Changes to a nanobody designed against a peptidyl-prolyl cis-trans isomerase

Target, a peptidyl-prolyl cis-trans isomerase: MNGMKVETLKQGSGEESKNGDTVNVHYTGTLEDGTKFDSSVDRNQPFSFTLGAGQVIKGWDLGVLGMKIGEKRKLTIPSDLGYGSTGTPGGPIPPNATLIFEVELLGINN

Starting nanobody, numbered sequentially along its chain: QVQLQESGGGLVQAGGSLRLTCALSERISSLYAAGWFRQPPGKEREFVASLNVSSGSTHYTDSVKGRFTISRDNAENTLYLQMNSLKTEDTAVYYCAATKEYYGPSINLFDYWGQGTQVTVSS

Folding the sequences together gives this model.
């Protein structure tokens, strides 16, 4: 089920994020060809969501779980854990796209 | 907060045409994207058509390509769906949707939704 690649780029410390936590992250997302489709860093605005609640693609709910504050991960998300055969019509994600995210956990429940 | 109001639905015979209208409470130029979805009887809501505001590019689900056209009128703050060669399978509640900002990990592109307008295609 989980065909996702997870690489630790920077270690964090302290408590691990858990399902039900509200987490704050910075991220940059690219397609396999290197095209950047979005970045919270470019907006200078951290992104917040409730972990494990299906607010984000499945690869994120799986890949952000267990991160510590300050930890940075590279997530290589197959389309089955991303936007599938639909992609995001009107947005930048084509059908069947593999997504690459670098995600840094900035805070938990704050 | 973007408010959306659909109109133009109704009963039409197969092979006929219908134009749906979506009035928006904000300028279309302030949006990232806008589009149309539909919910057939007993089925989940499905994508129909979308328009990226800055690029002007349009996207359609396969079953409506060549029959439906999404367009806009910036002066009237209105999104349209022209539906030609209608089939009974097009029977659904049609929803207008929009978003002001794109957030890459989010499960859904569209954040704002209208109340829906019923389209019924009779044989």
């Amino acid at each position: 089920m989980n065909g996702m690649k997870v690489e630790t780029l920077k270690q964090g410390s302290g408590e691990e994020s858990k399902n039900g936590d509200t987490v704050n992250v910075h991220y940059t997302g690219t397609l396999e060809d290197g095209t950047k489709f979005d970045s919270s860093v470019d907006r200078n605005q951290p992104f917040s969501f409730t972990l494990g609640a299906g607010q984000v693609i499945k690869g994120w709910d799986l890949g952000v779980l267990g991160m510590k504050i300050g930890e940075k991960r590279k997530l290589t998300i197959p389309s089955d854990l991303g936007y599938g055969s639909t992609g995001t019509p009107g947005g930048p994600i084509p059908p069947n796209a593999t997504l690459i995210f670098e995600v840094e956990l900035l805070g938990i429940n704050n | 907060q973007v408010q959306l109001q659909e109109s133009g639905g109704g009963l039409v015979q197969a092979g006929g045409s219908l134009r749906l209208t979506c009035a928006l409470s904000e300028r279309i130029s302030s949006l990232y994207a806008a589009g149309w979805f539909r919910q057939p009887p007993g089925k989940e809501r499905e994508f129909v058509a979308s328009l990226n505001v800055s690029s002007g590019s349009t996207h359609y689900t396969d079953s409506v390509k060549g029959r439906f056209t999404i367009s806009r009128d910036n002066a009237e703050n209105t999104l349209y769906l022209q539906m030609n060669s209608l089939k009974t399978e097009d029977t659904a509640v049609y929803y207008c949707a929009a978003t002001k900002e794109y957030y890459g990990p989010s499960i859904n592109l569209f954040d704002y939704w209208g109340q829906g307008t019923q389209v019924t295609v009779s044989s």

All structures and outcomes here come from computation, and none has been measured.

The first design combines Y32N in CDR1 with S50G in CDR2. The binder's Tyr32 rests against target Gly91, while Ser50 hydrogen-bonds to the backbone of Pro89 and Gly90 in the same target loop. The pair ranks far worse than the start, with no reliable bound arrangement. Losing the ring or the hydroxyl could leave that loop unsupported, but the two effects cannot be separated.

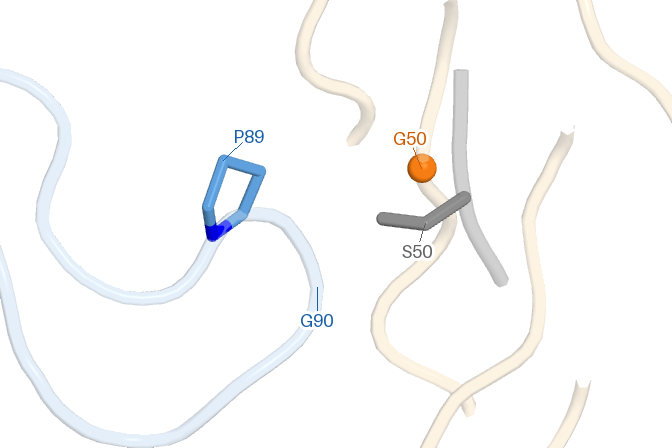
S50G beside target Pro89 and Gly90, with the old side chain in gray, the new one in orange and target residues in blue. Here and below, any dashes link polar atoms that lie close in one sampled model; a bond that most other predictions lack is treated as absent in the text.

S106I alters a CDR3 serine whose backbone hydrogen-bonds to target Tyr83. The change is predicted to be neutral and is not kept. Isoleucine preserves the bond, which needs no particular side chain, and adds contact with target Phe47 to no evident benefit.

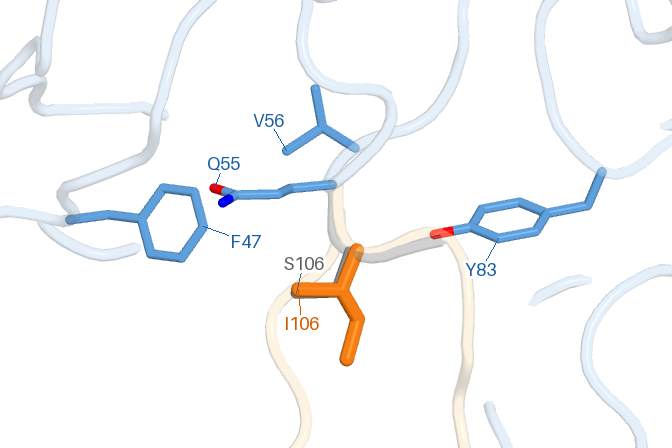
S106I with target Phe47, Gln55, Val56 and Tyr83.

Next is P105F. This CDR3 proline sits among target Tyr27, Phe47, Val56 and Trp60 and forms a backbone hydrogen bond with Ile57. The modelled interaction gets weaker. Phenylalanine keeps those partners, but binder Tyr103 leaves target Phe47, and the backbone bonds from binder Gly104 to target Tyr27 and binder Ile107 to target Gln55 disappear. A larger, less constrained residue probably shifts the surrounding loop.

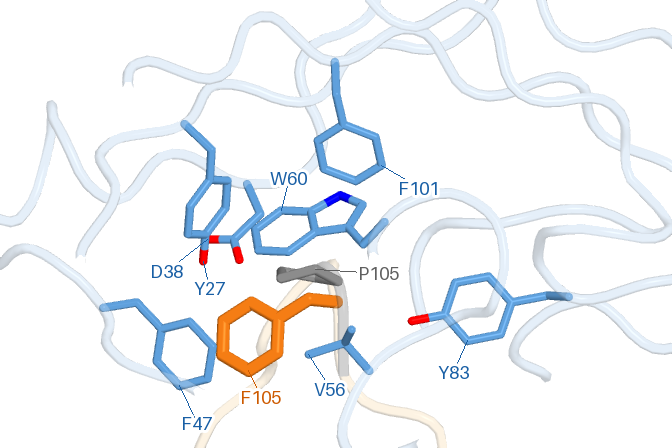
P105F amid target Tyr27, Phe47, Val56 and Trp60.

E101R and Y102G come together in CDR3, where Glu101 has no lasting target contact and Tyr102 lies against target Phe37, Asp38 and Pro92. The design underperforms in silico. Arg101 reaches target Phe47, but Gly102 only grazes Asp38 and Arg43. Other contacts rearrange, and binder Asn52 loses its hydrogen bond to target Gly90. The missing ring is a plausible cause, although the arginine may contribute.

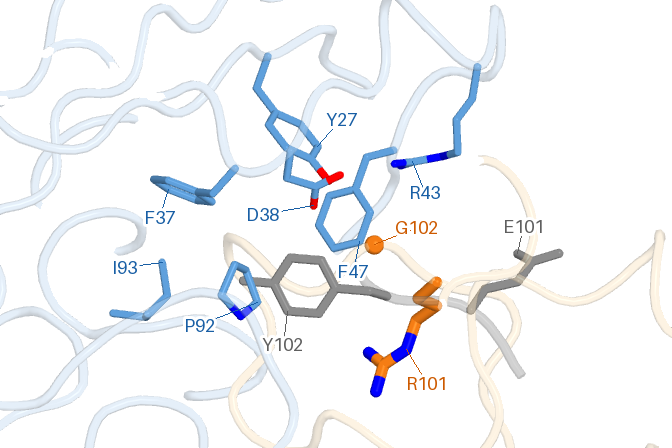
E101R and Y102G near target Phe37, Asp38, Arg43, Phe47 and Pro92.

S50A with Y102F removes two hydroxyls: that of Ser50, bonded to the target's Pro89 and Gly90 backbone, and that of Tyr102, whose ring meets Phe37, Asp38 and Pro92. Predicted affinity increases, and this becomes the best design so far. Ala50 lies against Pro89 and Phe102 against Asp38, Thr88 and Pro92. Binder Asn52 settles onto target Gly90 as binder Leu109 leaves it. Nonpolar surfaces may suit this proline-rich loop, though neither change can be credited alone.

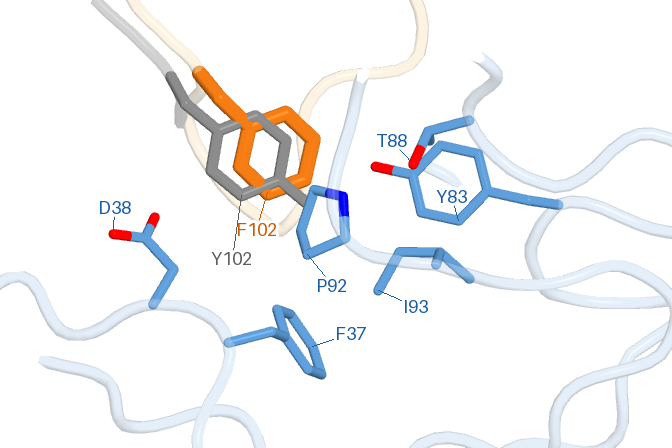
Y102F with target Phe37, Asp38, Thr88 and Pro92.

On that background, Y103Q replaces a CDR3 tyrosine that touches target Arg43 and Phe47. It ranks about level with the best design so far and is set aside. Glutamine keeps only the Phe47 contact, suggesting that the ring and its contact with Arg43 are dispensable.

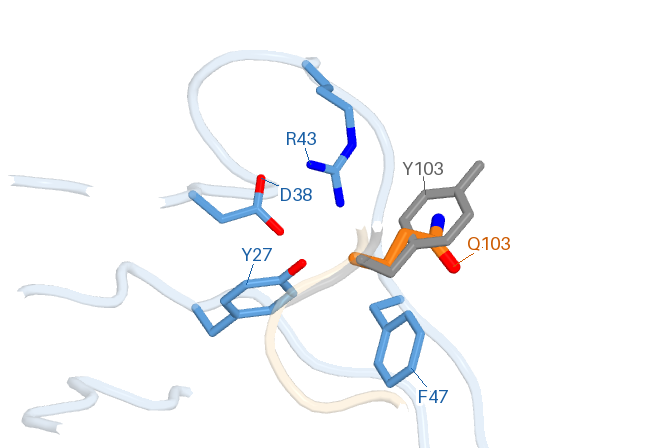
Y103Q near target Arg43 and Phe47.

A50Y puts an aromatic ring where the CDR2 alanine meets target Pro89. The change is predicted to be strongly deleterious, and no dependable complex emerges. The target loop probably lies too close here to leave room for tyrosine.

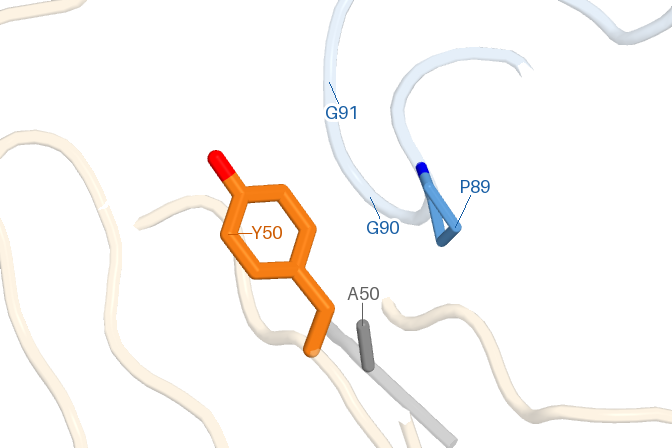
A50Y beside target Pro89, Gly90 and Gly91.

Y32M is paired with G104W. Binder Tyr32 contacts target Gly91, and the backbone of Gly104 in CDR3 hydrogen-bonds to target Tyr27, Asp38 and Tyr83. This design ranks far below the best design so far, its placement uncertain. Tryptophan would plausibly crowd a spot where the backbone approaches so closely, but the methionine may also be responsible.

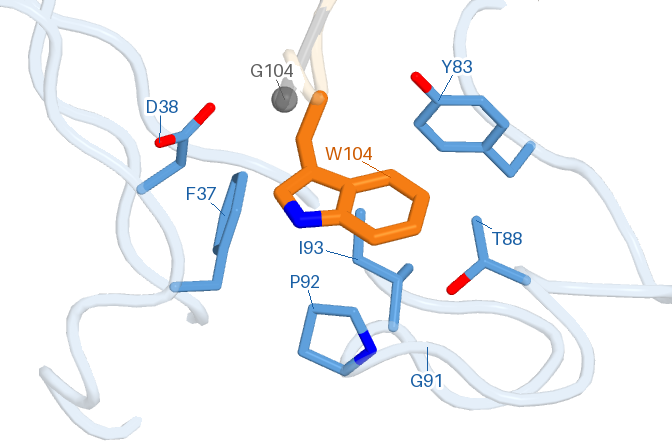
G104W among target Phe37, Asp38, Tyr83 and Pro92.

Another design joins Y32P to S106T, replacing the tyrosine on target Gly91 and the serine whose backbone bonds to target Tyr83. It underperforms badly in silico and yields no trustworthy binding geometry. Since position 106 tolerates isoleucine, which is also β-branched, suspicion falls more on Pro32, which removes the ring and restricts the CDR1 backbone.

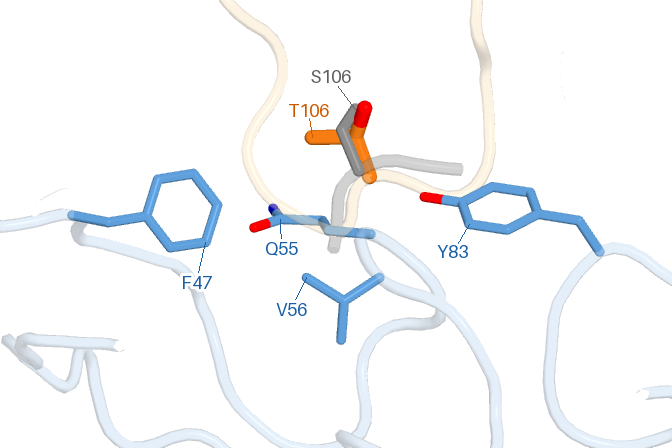
S106T with target Phe47, Gln55, Val56 and Tyr83.

Y32R and N52Y both face the target's proline-rich loop, where Tyr32 touches Gly91 and Asn52, in CDR2, lies against Gly90 and bonds to its backbone. Predicted affinity decreases sharply, and the nanobody has no well-defined position. Adding charge at one site and exchanging a compact amide for a bulky ring at the other could each disturb the fit.

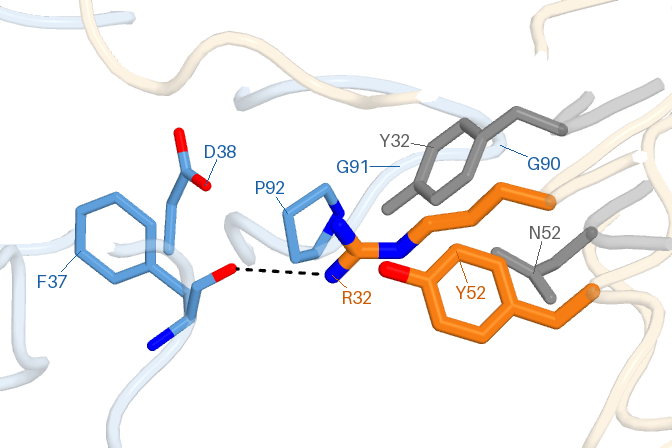
Y32R and N52Y near target Gly90, Gly91 and Pro92.

F102N substitutes a small polar residue for the CDR3 ring that contacts target Asp38, Thr88 and Pro92. It ranks much worse, without a credible bound structure. Together with the earlier glycine, this suggests that the site favors an aromatic ring, though the contacts do not explain why the asparagine design fares worse than the glycine one.

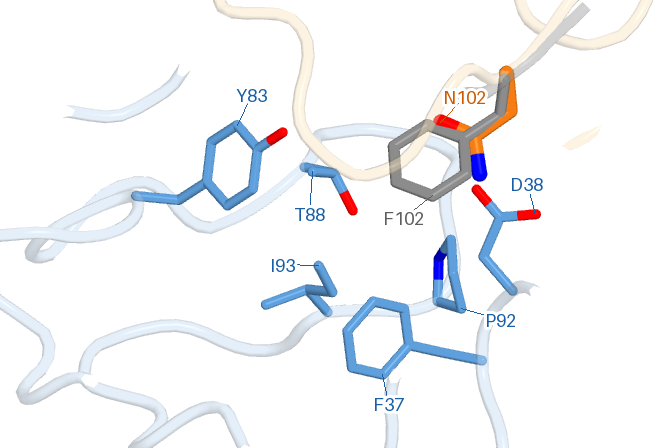
F102N with target Asp38, Thr88 and Pro92.

P105I and I107L alter CDR3 together. Pro105 occupies the pocket of target Tyr27, Phe47, Val56 and Trp60, while Ile107 lies along Gln55, Val56 and Ile57 with a backbone bond to Gln55. The design underperforms the best design so far in silico. Ile105 trades Val56 for Phe101 and gains a backbone bond to Tyr83, but Leu107 retains only Val56. Binder Ala33, Asn52 and His59 also lose packing against the target's proline-rich loop. Either change might displace CDR3, and the bond to Gln55 is again lost in a design without Pro105.

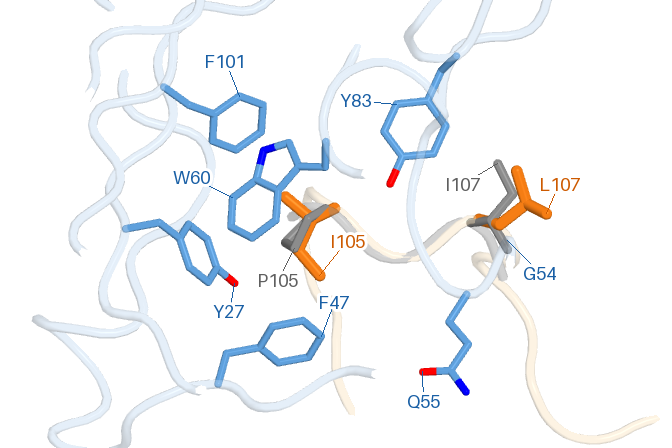
P105I and I107L with target Tyr27, Phe47, Gln55, Trp60 and Phe101.

T99Y changes a threonine near the start of CDR3 that makes no persistent target contact. It is predicted to be beneficial and is carried forward. Tyr99 hydrogen-bonds to the backbone of target Pro89 and Gly91. Binder Phe102 gains target Ile93, and binder Phe110 meets Pro89 as His59 leaves it. The longer side chain likely brings a hydroxyl to backbone groups that threonine cannot reach.

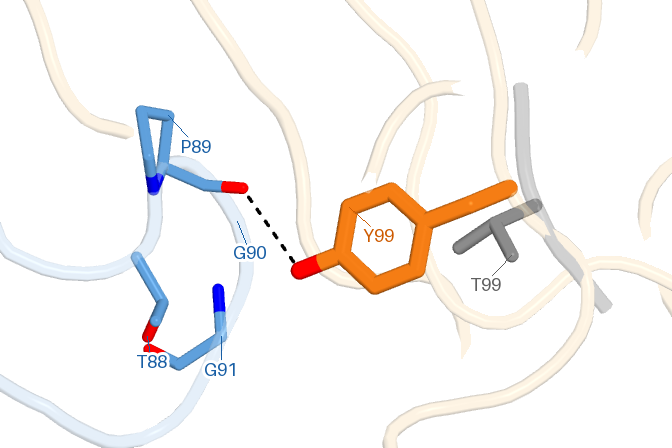
T99Y beside target Pro89, Gly90 and Gly91.

A33S and F110G follow, changing the CDR1 alanine against target Gly90 and the CDR3 phenylalanine against target Pro89. The modelled interaction gets much weaker. Ser33 still touches Gly90, whereas Gly110 has no sustained contact. Binder Tyr99 loses its bond to Pro89, and binder Gly104 its bond to target Tyr27. The Phe110 ring may brace both CDR3 and the target loop, although the serine's share is unknown.

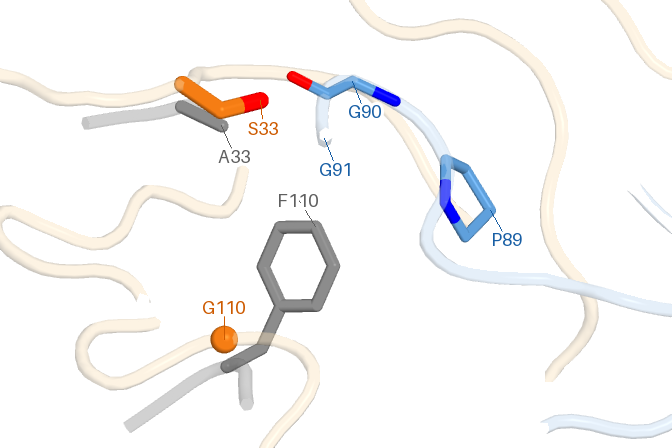
A33S and F110G near target Pro89, Gly90 and Gly91.

Y103V is combined with S106I. Binder Tyr103 touches target Arg43 and Phe47, and Ser106 bonds through its backbone to target Tyr83. The pair outperforms the best design so far in silico, and both changes are kept. Val103 and Ile106 each contact target Phe47, the backbone bond survives, and binder Ile107 now also rests on Tyr83. Two branched hydrophobic side chains may cover Phe47 well together. S106I alone is neutral on the starting design, so the gain could come from the valine, the combination or the changed background.

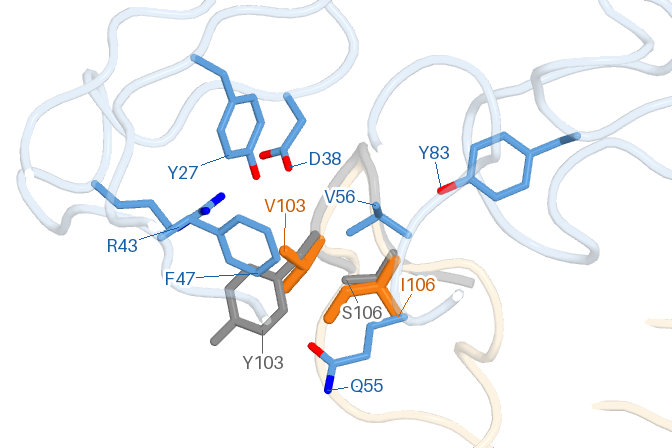
Y103V and I106, introduced by S106I, around target Phe47 and Tyr83.

V103R with I106S replaces both of those residues on target Phe47, restoring serine at the position bonded to Tyr83. This design ranks worse and is dropped. Arg103 only brushes target Tyr27, Asp38 and Tyr83. Ser106 keeps the backbone bond, but binder Ile107 loses Tyr83. Neither new side chain covers Phe47, which may explain the decline.

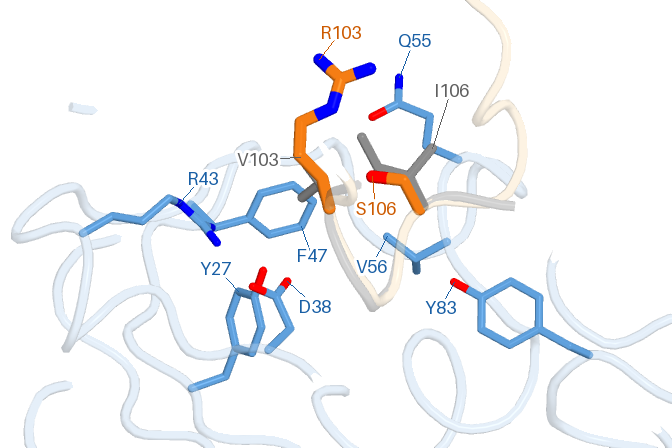
V103R and I106S near target Tyr27, Asp38, Phe47 and Tyr83.

The best design overall carries S50A, T99Y, Y102F, Y103V and S106I. It ranks far better than the start, and its interface is predicted with confidence.

Final sequence: QVQLQESGGGLVQAGGSLRLTCALSERISSLYAAGWFRQPPGKEREFVAALNVSSGSTHYTDSVKGRFTISRDNAENTLYLQMNSLKTEDTAVYYCAAYKEFVGPIINLFDYWGQGTQVTVSS

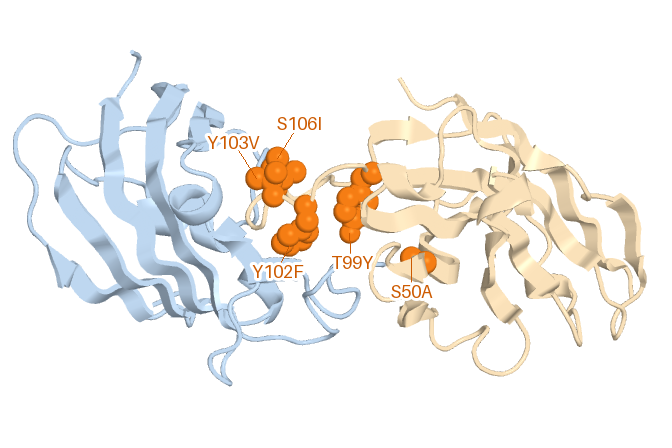
The final complex, with the target in pale blue, the binder in pale orange and side chains that differ from the start as orange spheres.

The predictions favor a binder that fills the target's aromatic pocket with CDR3. Binder Pro105 sits among target Tyr27, Phe47, Val56 and Trp60, and its neighbors supply backbone hydrogen bonds: Gly104 to Asp38 and Tyr83, Ile106 to Tyr83, and Ile107 to Gln55. Branched hydrophobic residues at 103 and 106 are favored as a pair against target Phe47, and position 102 prefers an aromatic ring beside target Phe37, Asp38 and Pro92.

The target's loop from Thr88 to Pro92 is the other main surface. It is best served in these models by a small residue at binder position 50, backbone-directed hydrogen bonds from Asn52 and Tyr99, and the rings of Tyr32 and Phe110. The predictions argue against tyrosine at 50, asparagine at 102 and phenylalanine at 105. Replacing Tyr32, Ala33, Asn52, Gly104, Ile107 or Phe110, or placing arginine at 101 or 103, also looks unfavorable, though that evidence comes only from paired changes.